User: The target is a LytTR family transcriptional regulator.

Target sequence: MDRRSRRHHKESHFAVITRGGTEKIELDDILYFESEGRKVHVHTKERKISFNGSMQKVREMLDGRFCCCHGSYEVNLTKVIRLADYMVEVEGGRRLPVSQRRRAEIKGRYQAYLRENFPCNLGDDIV

Starting binder: QNELGLEEFYEFIRLDLQESVEMGDAKSLEELREQVRRIAEWYWNNHRPGASAEEREEYKRRAMAFAERLIRER

Predicted complex (target, then binder):
């Protein structure tokens, strides 16, 4: 449940190993992960990098920058530009679904992220 | 603009239903229908704020018909 709170275990990069070679992708360049069958796609602003794997395994390796918005998607909260009830929009204009079972968690996580990182009216009126 | 297109909206319904099935939720047909109604209600409240009650029901009916087809095909 709190596996993502182990921040000192987190790296600045995500490593992808394929038949074509090895890539290190900066976590801060990743907009979201997408699962499709037995593959996982890493979406950056510029490209998509694909490998055989599972979203479950990927999620175990990530930190609190990332949040599940749908069983097939894991979004980087630092790249979100708008969150609505059933949709999250990331940099570049890509829109991802927010499934009903995930709505409360991503809303809470995104609001906490905003409060911790930006001047924000969500917390000022209380404090 | 920042609005979902109709095709994206139908895809989001499909993905939400897909997740419910994949998670093994013990949902009745009526629970799945209610799930779809919630997304449909959200969608047009954001795109059609001046829609009449009749228009809202028509959009809900169309979204439900799409969802019923997907539910039946699973």
């Amino acid at each position: 449940m709190d596996r993502r709170s182990r921040r000192h275990h987190k790296e600045s990069h995500f490593a992808v190993i394929t038949r074509g070679g090895t890539e290190k992708i900066e976590l801060d360049d990743i907009l979201y992960f997408e699962s499709e069958g037995r593959k996982v796609h890493v979406h950056t602003k510029e490209r998509k990098i694909s490998f055989n794997g599972s979203m479950q395994k990927v999620r175990e390796m990530l930190d609190g920058r990332f949040c599940c918005c749908h069983g097939s998607y894991e979004v980087n909260l630092t790249k979100v530009i708008r969150l609505a009830d059933y949709m999250v929009e990331v940099e570049g204009g890509r829109r991802l679904p927010v499934s009903q079972r995930r709505r409360a968690e991503i809303k809470g996580r995104y609001q906490a992220y905003l409060r911790e990182n930006f001047p924000c009216n969500l917390g000022d009126d209380i404090v | 603009q920042n609005e979902l297109g109709l095709e994206e909206f139908y895809e989001f319904i499909r993905l939400d239903l897909q997740e419910s099935v994949e998670m093994g939720d013990a949902k009745s047909l009526e629970e799945l229908r209610e799930q779809v109604r919630r997304i449909a209600e959200w969608y047009w409240n954001n795109h059609r704020p001046g829609a009449s009650a009749e228009e809202r029901e028509e959009y809900k009916r169309r979204a439900m018909a799409f969802a019923e087809r997907l539910i039946r095909e699973r």

Model: All structures and outcomes here are computed predictions of the interface, untested by experiment.

User: The first candidate changes the binder's E to D at position 19 and I to L at position 39. E19 packs against the target's H70 and R101, hydrogen-bonds to S99 and the G71 backbone, and forms a salt bridge with R102. I39 rests on the target's Y86. Predicted gain, loss or no change?

Model: Loss. L39 still meets Y86 and D19 keeps the polar contacts, but the shorter acid no longer packs on R101. The binder's E3, L4 and F12 also lose contact with the target's R95. Reduced reach may matter, though the mutations aren't separated here.

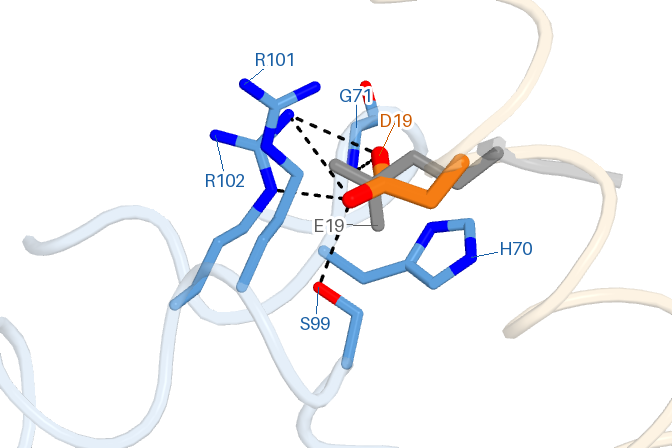
E to D at position 19 near H70, R101 and R102, with the old side chain gray, the new one orange and target residues blue. The close-ups each come from a single predicted structure, whose polar contacts are dashed; a bond that most other predictions lack is treated as absent in the text.

User: Briefly: E to T at that same well-connected position 19, and predicted binding?

Model: Impairs it severely, leaving no reliable pose. Threonine is short and uncharged, so it probably cannot span glutamate's partners or pair with R102.

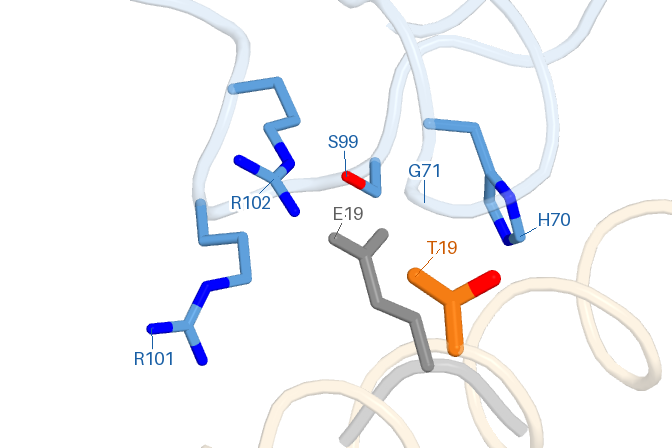
E to T at position 19, overlaid on the parent's pose near S99 and R102.

User: Does I to L at position 39 alone, against Y86, improve predicted binding, or is it a liability?

Model: Neither; it's about neutral, and the parent stays. Leucine packs on Y86 too. That points to D19 as the likelier cause of the earlier loss.

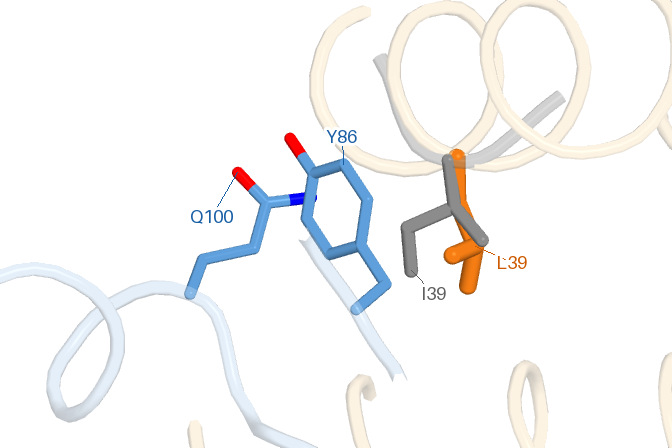
I to L at position 39, with Y86 and Q100.

User: Next come E to V at position 8 and D to E at position 25, which form salt bridges with the target's R95 and R101 respectively. Gain, loss or no change?

Model: A large predicted loss. E25 keeps its bridge, while V8 makes no lasting contact. Removing a charge partner for R95 is a plausible cause, but the longer acid could contribute.

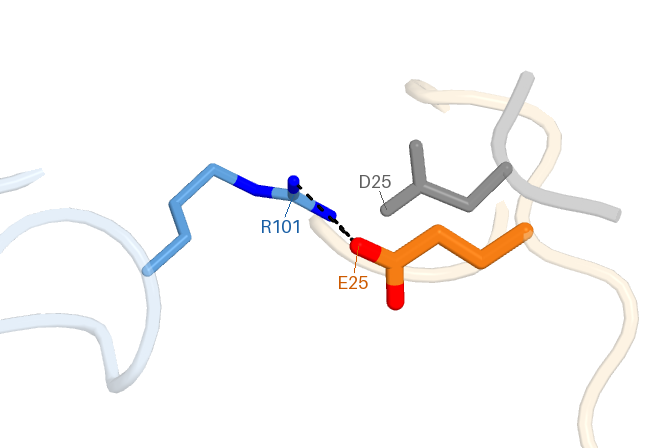
D to E at position 25, with R101.

User: Briefly: F to W at position 12, which packs on the target's M87, R95, L96 and P97?

Model: It sharply impairs predicted binding. Tryptophan touches the same residues, but the binder's L4 leaves R95, and L15 loses P97 and its hydrogen bond to H70. The bigger ring may displace its neighbors.

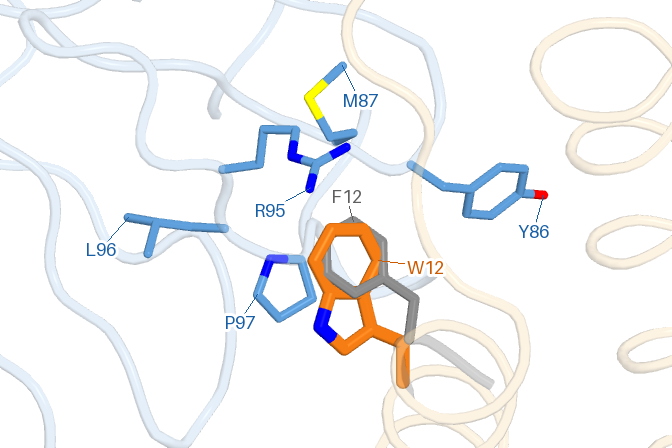
F to W at position 12, with M87, R95, L96 and P97.

User: Take N to K at position 2 with L to V at position 15. N2's backbone bonds to the target's R82, while L15 packs on H70 and P97 and bonds to H70 through its backbone. Improvement or liability?

Model: A serious liability in the prediction, with no dependable pose. Valine may be too short for that patch, and lysine brings positive charge near an arginine. Either could be responsible.

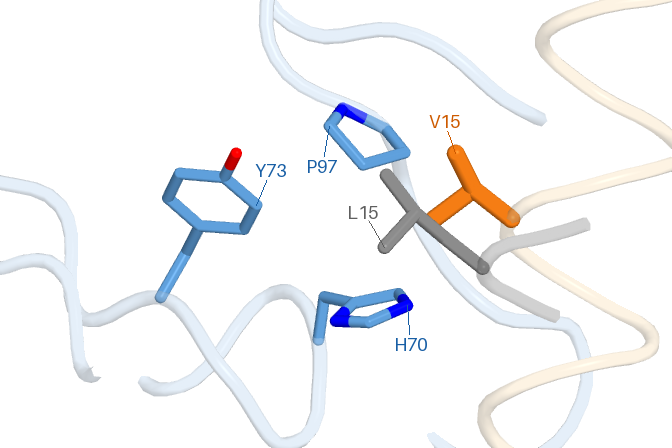
L to V at position 15, with H70, Y73 and P97.

User: Gain, loss or no change from L to I at position 15, on H70 and P97, plus V to R at position 36, which has no steady target contact?

Model: A large predicted loss, and the placement is uncertain. Isoleucine branches closer to the backbone and may fit poorly, or R36 may disturb the binder's fold.

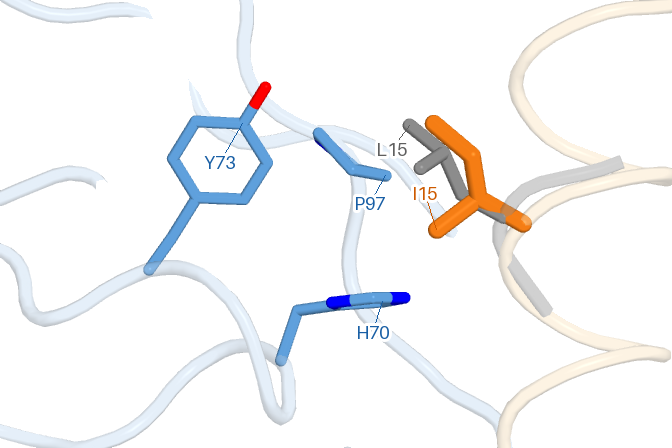
L to I at position 15, with H70, Y73 and P97.

User: Briefly: L to E at position 15, with Q to L at position 18, which only grazes the target's S72?

Model: Predicted binding is badly impaired, and no convincing pose emerges. A charge probably suits L15's packing site poorly. All three failures implicate position 15, though each includes another mutation.

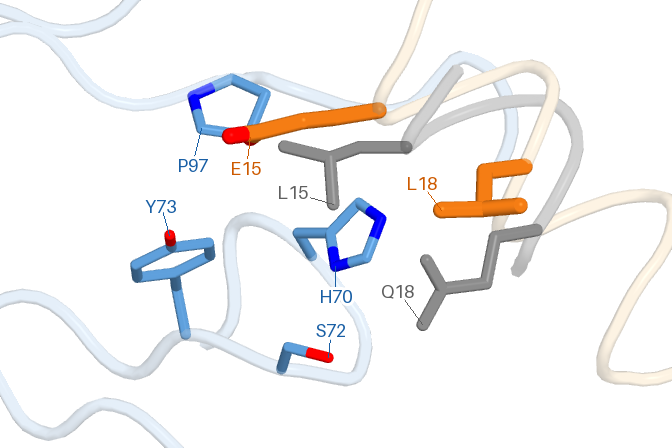
L to E at position 15 and Q to L at position 18, overlaid on the parent's pose near H70, S72 and P97.

User: Does F to L at position 12, on the patch around P97, help or hurt alongside E to T at position 19, the partner of R102?

Model: The pair is a major predicted liability, without a trustworthy pose. T19 does that alone, so we learn little about L12.

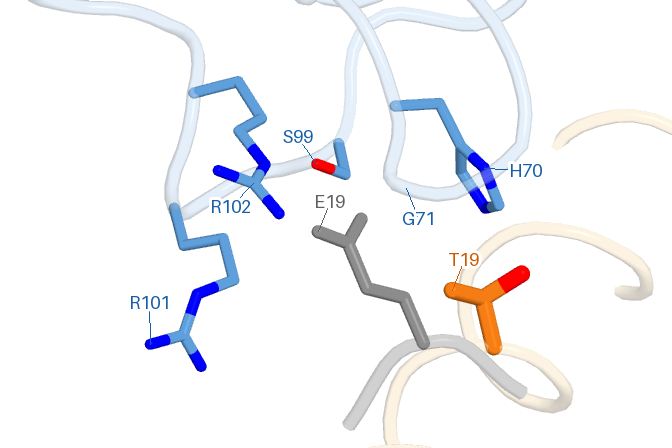
E to T at position 19, overlaid on the parent's pose near H70 and R102.

User: Gain, loss or no change from E to I at position 19, amid H70, S99 and the arginines?

Model: A large predicted loss, again with no settled pose. Isoleucine's side chain offers neither hydrogen bonds nor charge. With the D and T results, this suggests the site needs both glutamate's acid group and its length.

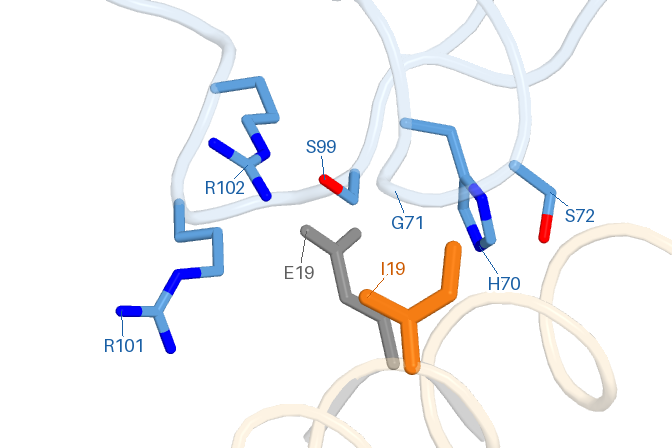
E to I at position 19, overlaid on the parent's pose near S99, R101 and R102.

User: Briefly: Q to D at position 35, whose backbone bonds to the target's Q100?

Model: It impairs predicted binding. D35 keeps that bond and adds packing on Q100, while the binder's D16 stops packing on S99. The contacts don't clearly explain the drop.

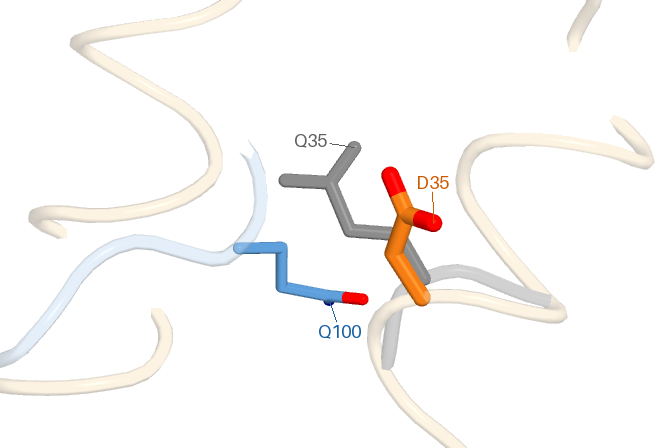
Q to D at position 35, with Q100.

User: Does I to Q at position 39, against Y86, improve binding, or is it a liability?

Model: It improves predicted binding and becomes the parent. Q39 still packs on Y86, while the binder's L4, L15 and W42 lose packing on R95, P97 and M87 respectively. A polar side chain may suit this spot, but the contacts don't account for the gain.

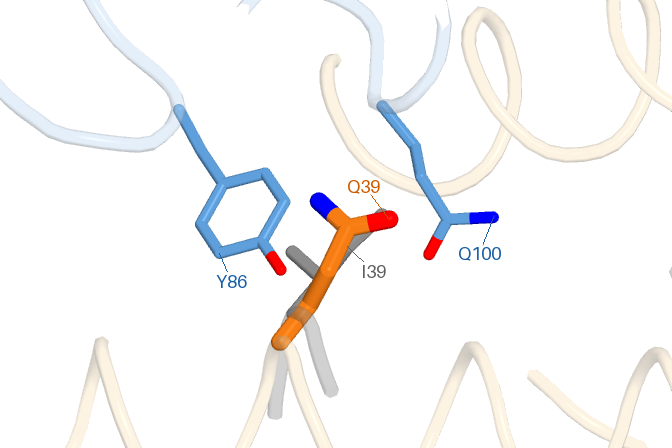
I to Q at position 39, with Y86 and Q100.

User: On that new parent, gain, loss or no change from D to H at position 25, the salt-bridge partner of R101?

Model: A large predicted loss. H25 makes a hydrogen bond in place of the bridge, and the packing that L4, L15 and W42 had lost returns without rescuing it. R101 appears to want a negative charge here.

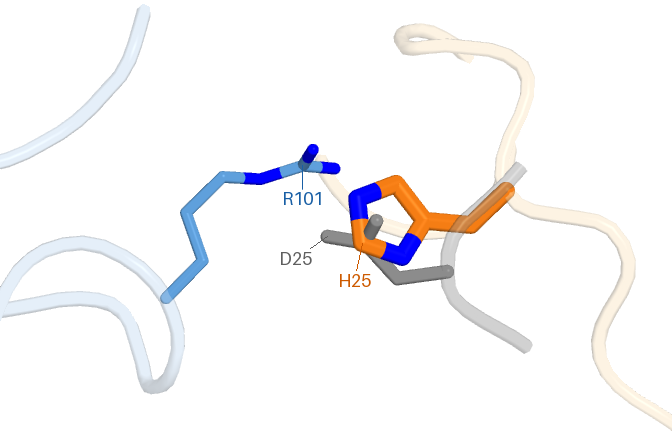
D to H at position 25, with R101.

User: Briefly: D to N at position 16 with H to E at position 47? D16 packs on the target's S99 and Q100 and bonds to the Q100 backbone. H47 just brushes R82.

Model: The pair improves predicted binding and joins Q39 in the parent. N16 keeps S99 and bonds to the target's V98 backbone, plausibly because its amide can donate a hydrogen bond. E47 forms a salt bridge with R82. The binder's N2 and L4 gain contacts with R95, while Q35 and R38 lose contacts with Q100. Both mutations make chemical sense, and neither can take sole credit.

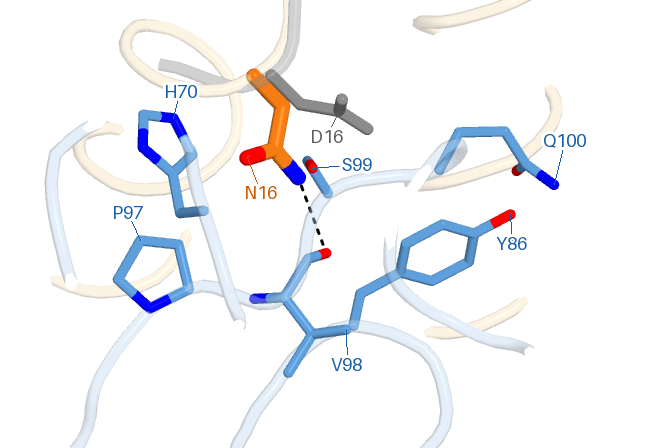
D to N at position 16, with V98, S99 and Q100.

User: Are L to A at position 4 and F to L at position 12 an improvement or a liability? Both residues pack on M87 and R95, and F12 also covers L96 and P97.

Model: A predicted liability. A4 makes no stable contact, and L12 reaches only L96 and P97. The binder's N2 and E3 each lose a backbone bond, although E47 gains a bridge to R95. The smaller side chains probably leave this patch underfilled.

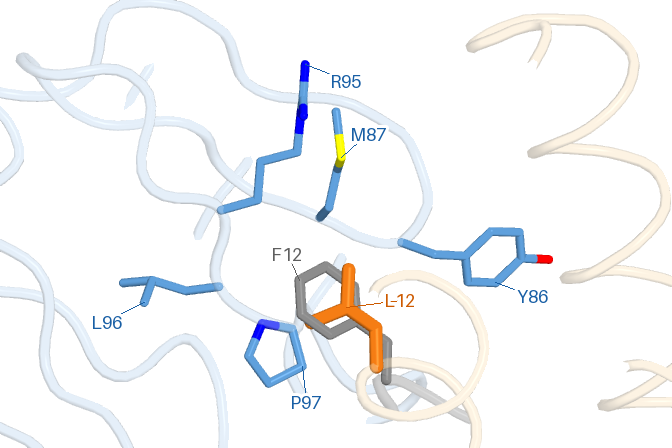
F to L at position 12, with M87, R95, L96 and P97.

User: Gain, loss or no change from G to R at position 5, which skims R95, and M to E at position 23, which packs on R101?

Model: A predicted loss. R5 finds no steady partner. E23 forms salt bridges with R101 and R102 and a backbone bond to R101, but the binder's E19 stops packing on R101. The new bridges may not repay the lost packing.

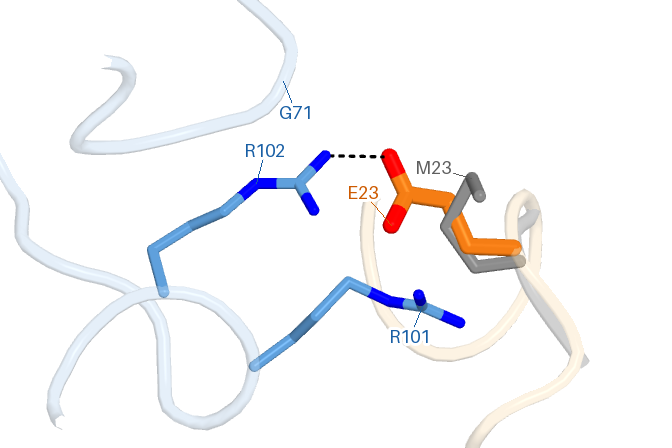
M to E at position 23, with R101 and R102.

User: Briefly: D to E at position 25 and E to D at position 47, the partners of R101 and R82?

Model: They strongly impair predicted binding. Both bridges survive, E25 adds packing on R101, and D47 and the binder's Y43 gain contacts with Y86, while E3 loses its bond to R95. The contacts explain little. Both candidates with E25 fare badly, hinting that length matters, but neither isolates it.

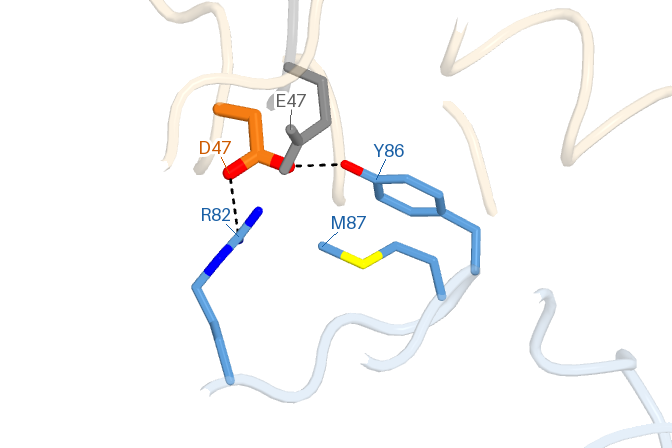
E to D at position 47, with R82, Y86 and M87.

User: Does M to E at position 23 alone, against R101, improve binding, or is it a liability?

Model: It's a predicted liability even without R5. E23 again bridges to R101 and R102, and E19 again loses its packing on R101. Methionine's nonpolar contact seems more useful than another acid between E19 and D25.

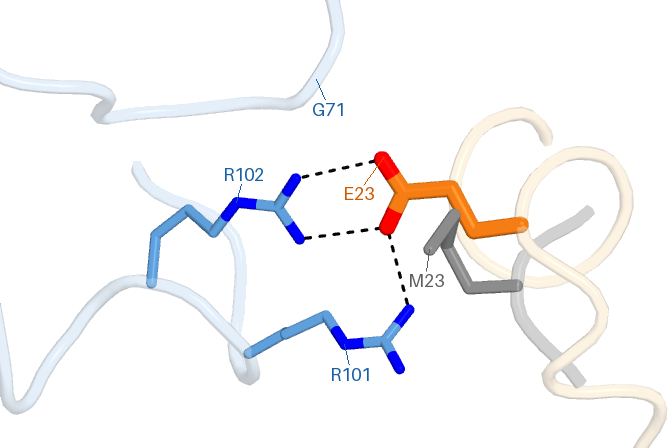
M to E at position 23, with G71, R101 and R102.

User: Which design is best overall, and what does this target want?

Model: The best carries I to Q at position 39, D to N at position 16 and H to E at position 47. Its interface is confidently modelled, and it is predicted to bind far better than the start.

Final binder: QNELGLEEFYEFIRLNLQESVEMGDAKSLEELREQVRRQAEWYWNNERPGASAEEREEYKRRAMAFAERLIRER

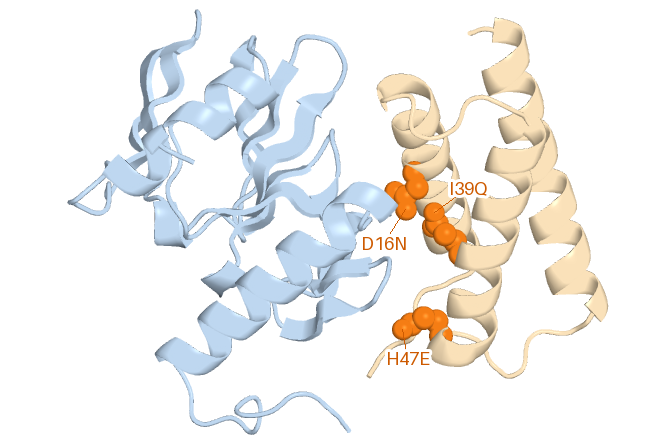
The final complex, with the target pale blue, the binder pale orange and the mutated side chains as orange spheres.

The predictions favor well-placed acids facing the target's arginines: the binder's E19 at R102, D25 at R101 and, less directly established, E8 at R95 and E47 at R82. They favor nonpolar packing from L4 and F12 around M87 and R95, L15 on H70, and M23 on R101. Amides suit position 39 against Y86 and, alongside E47, position 16 by the V98 backbone. W42 also packs on A84, D85 and Y86, but is never varied.

They argue against shortening or neutralizing E19, replacing D25, enlarging F12, and putting acids at positions 23 or 35. Shrinking L4 and F12 together or replacing L15 also looks risky. Extra contacts, even salt bridges, do not by themselves make a better predicted binder.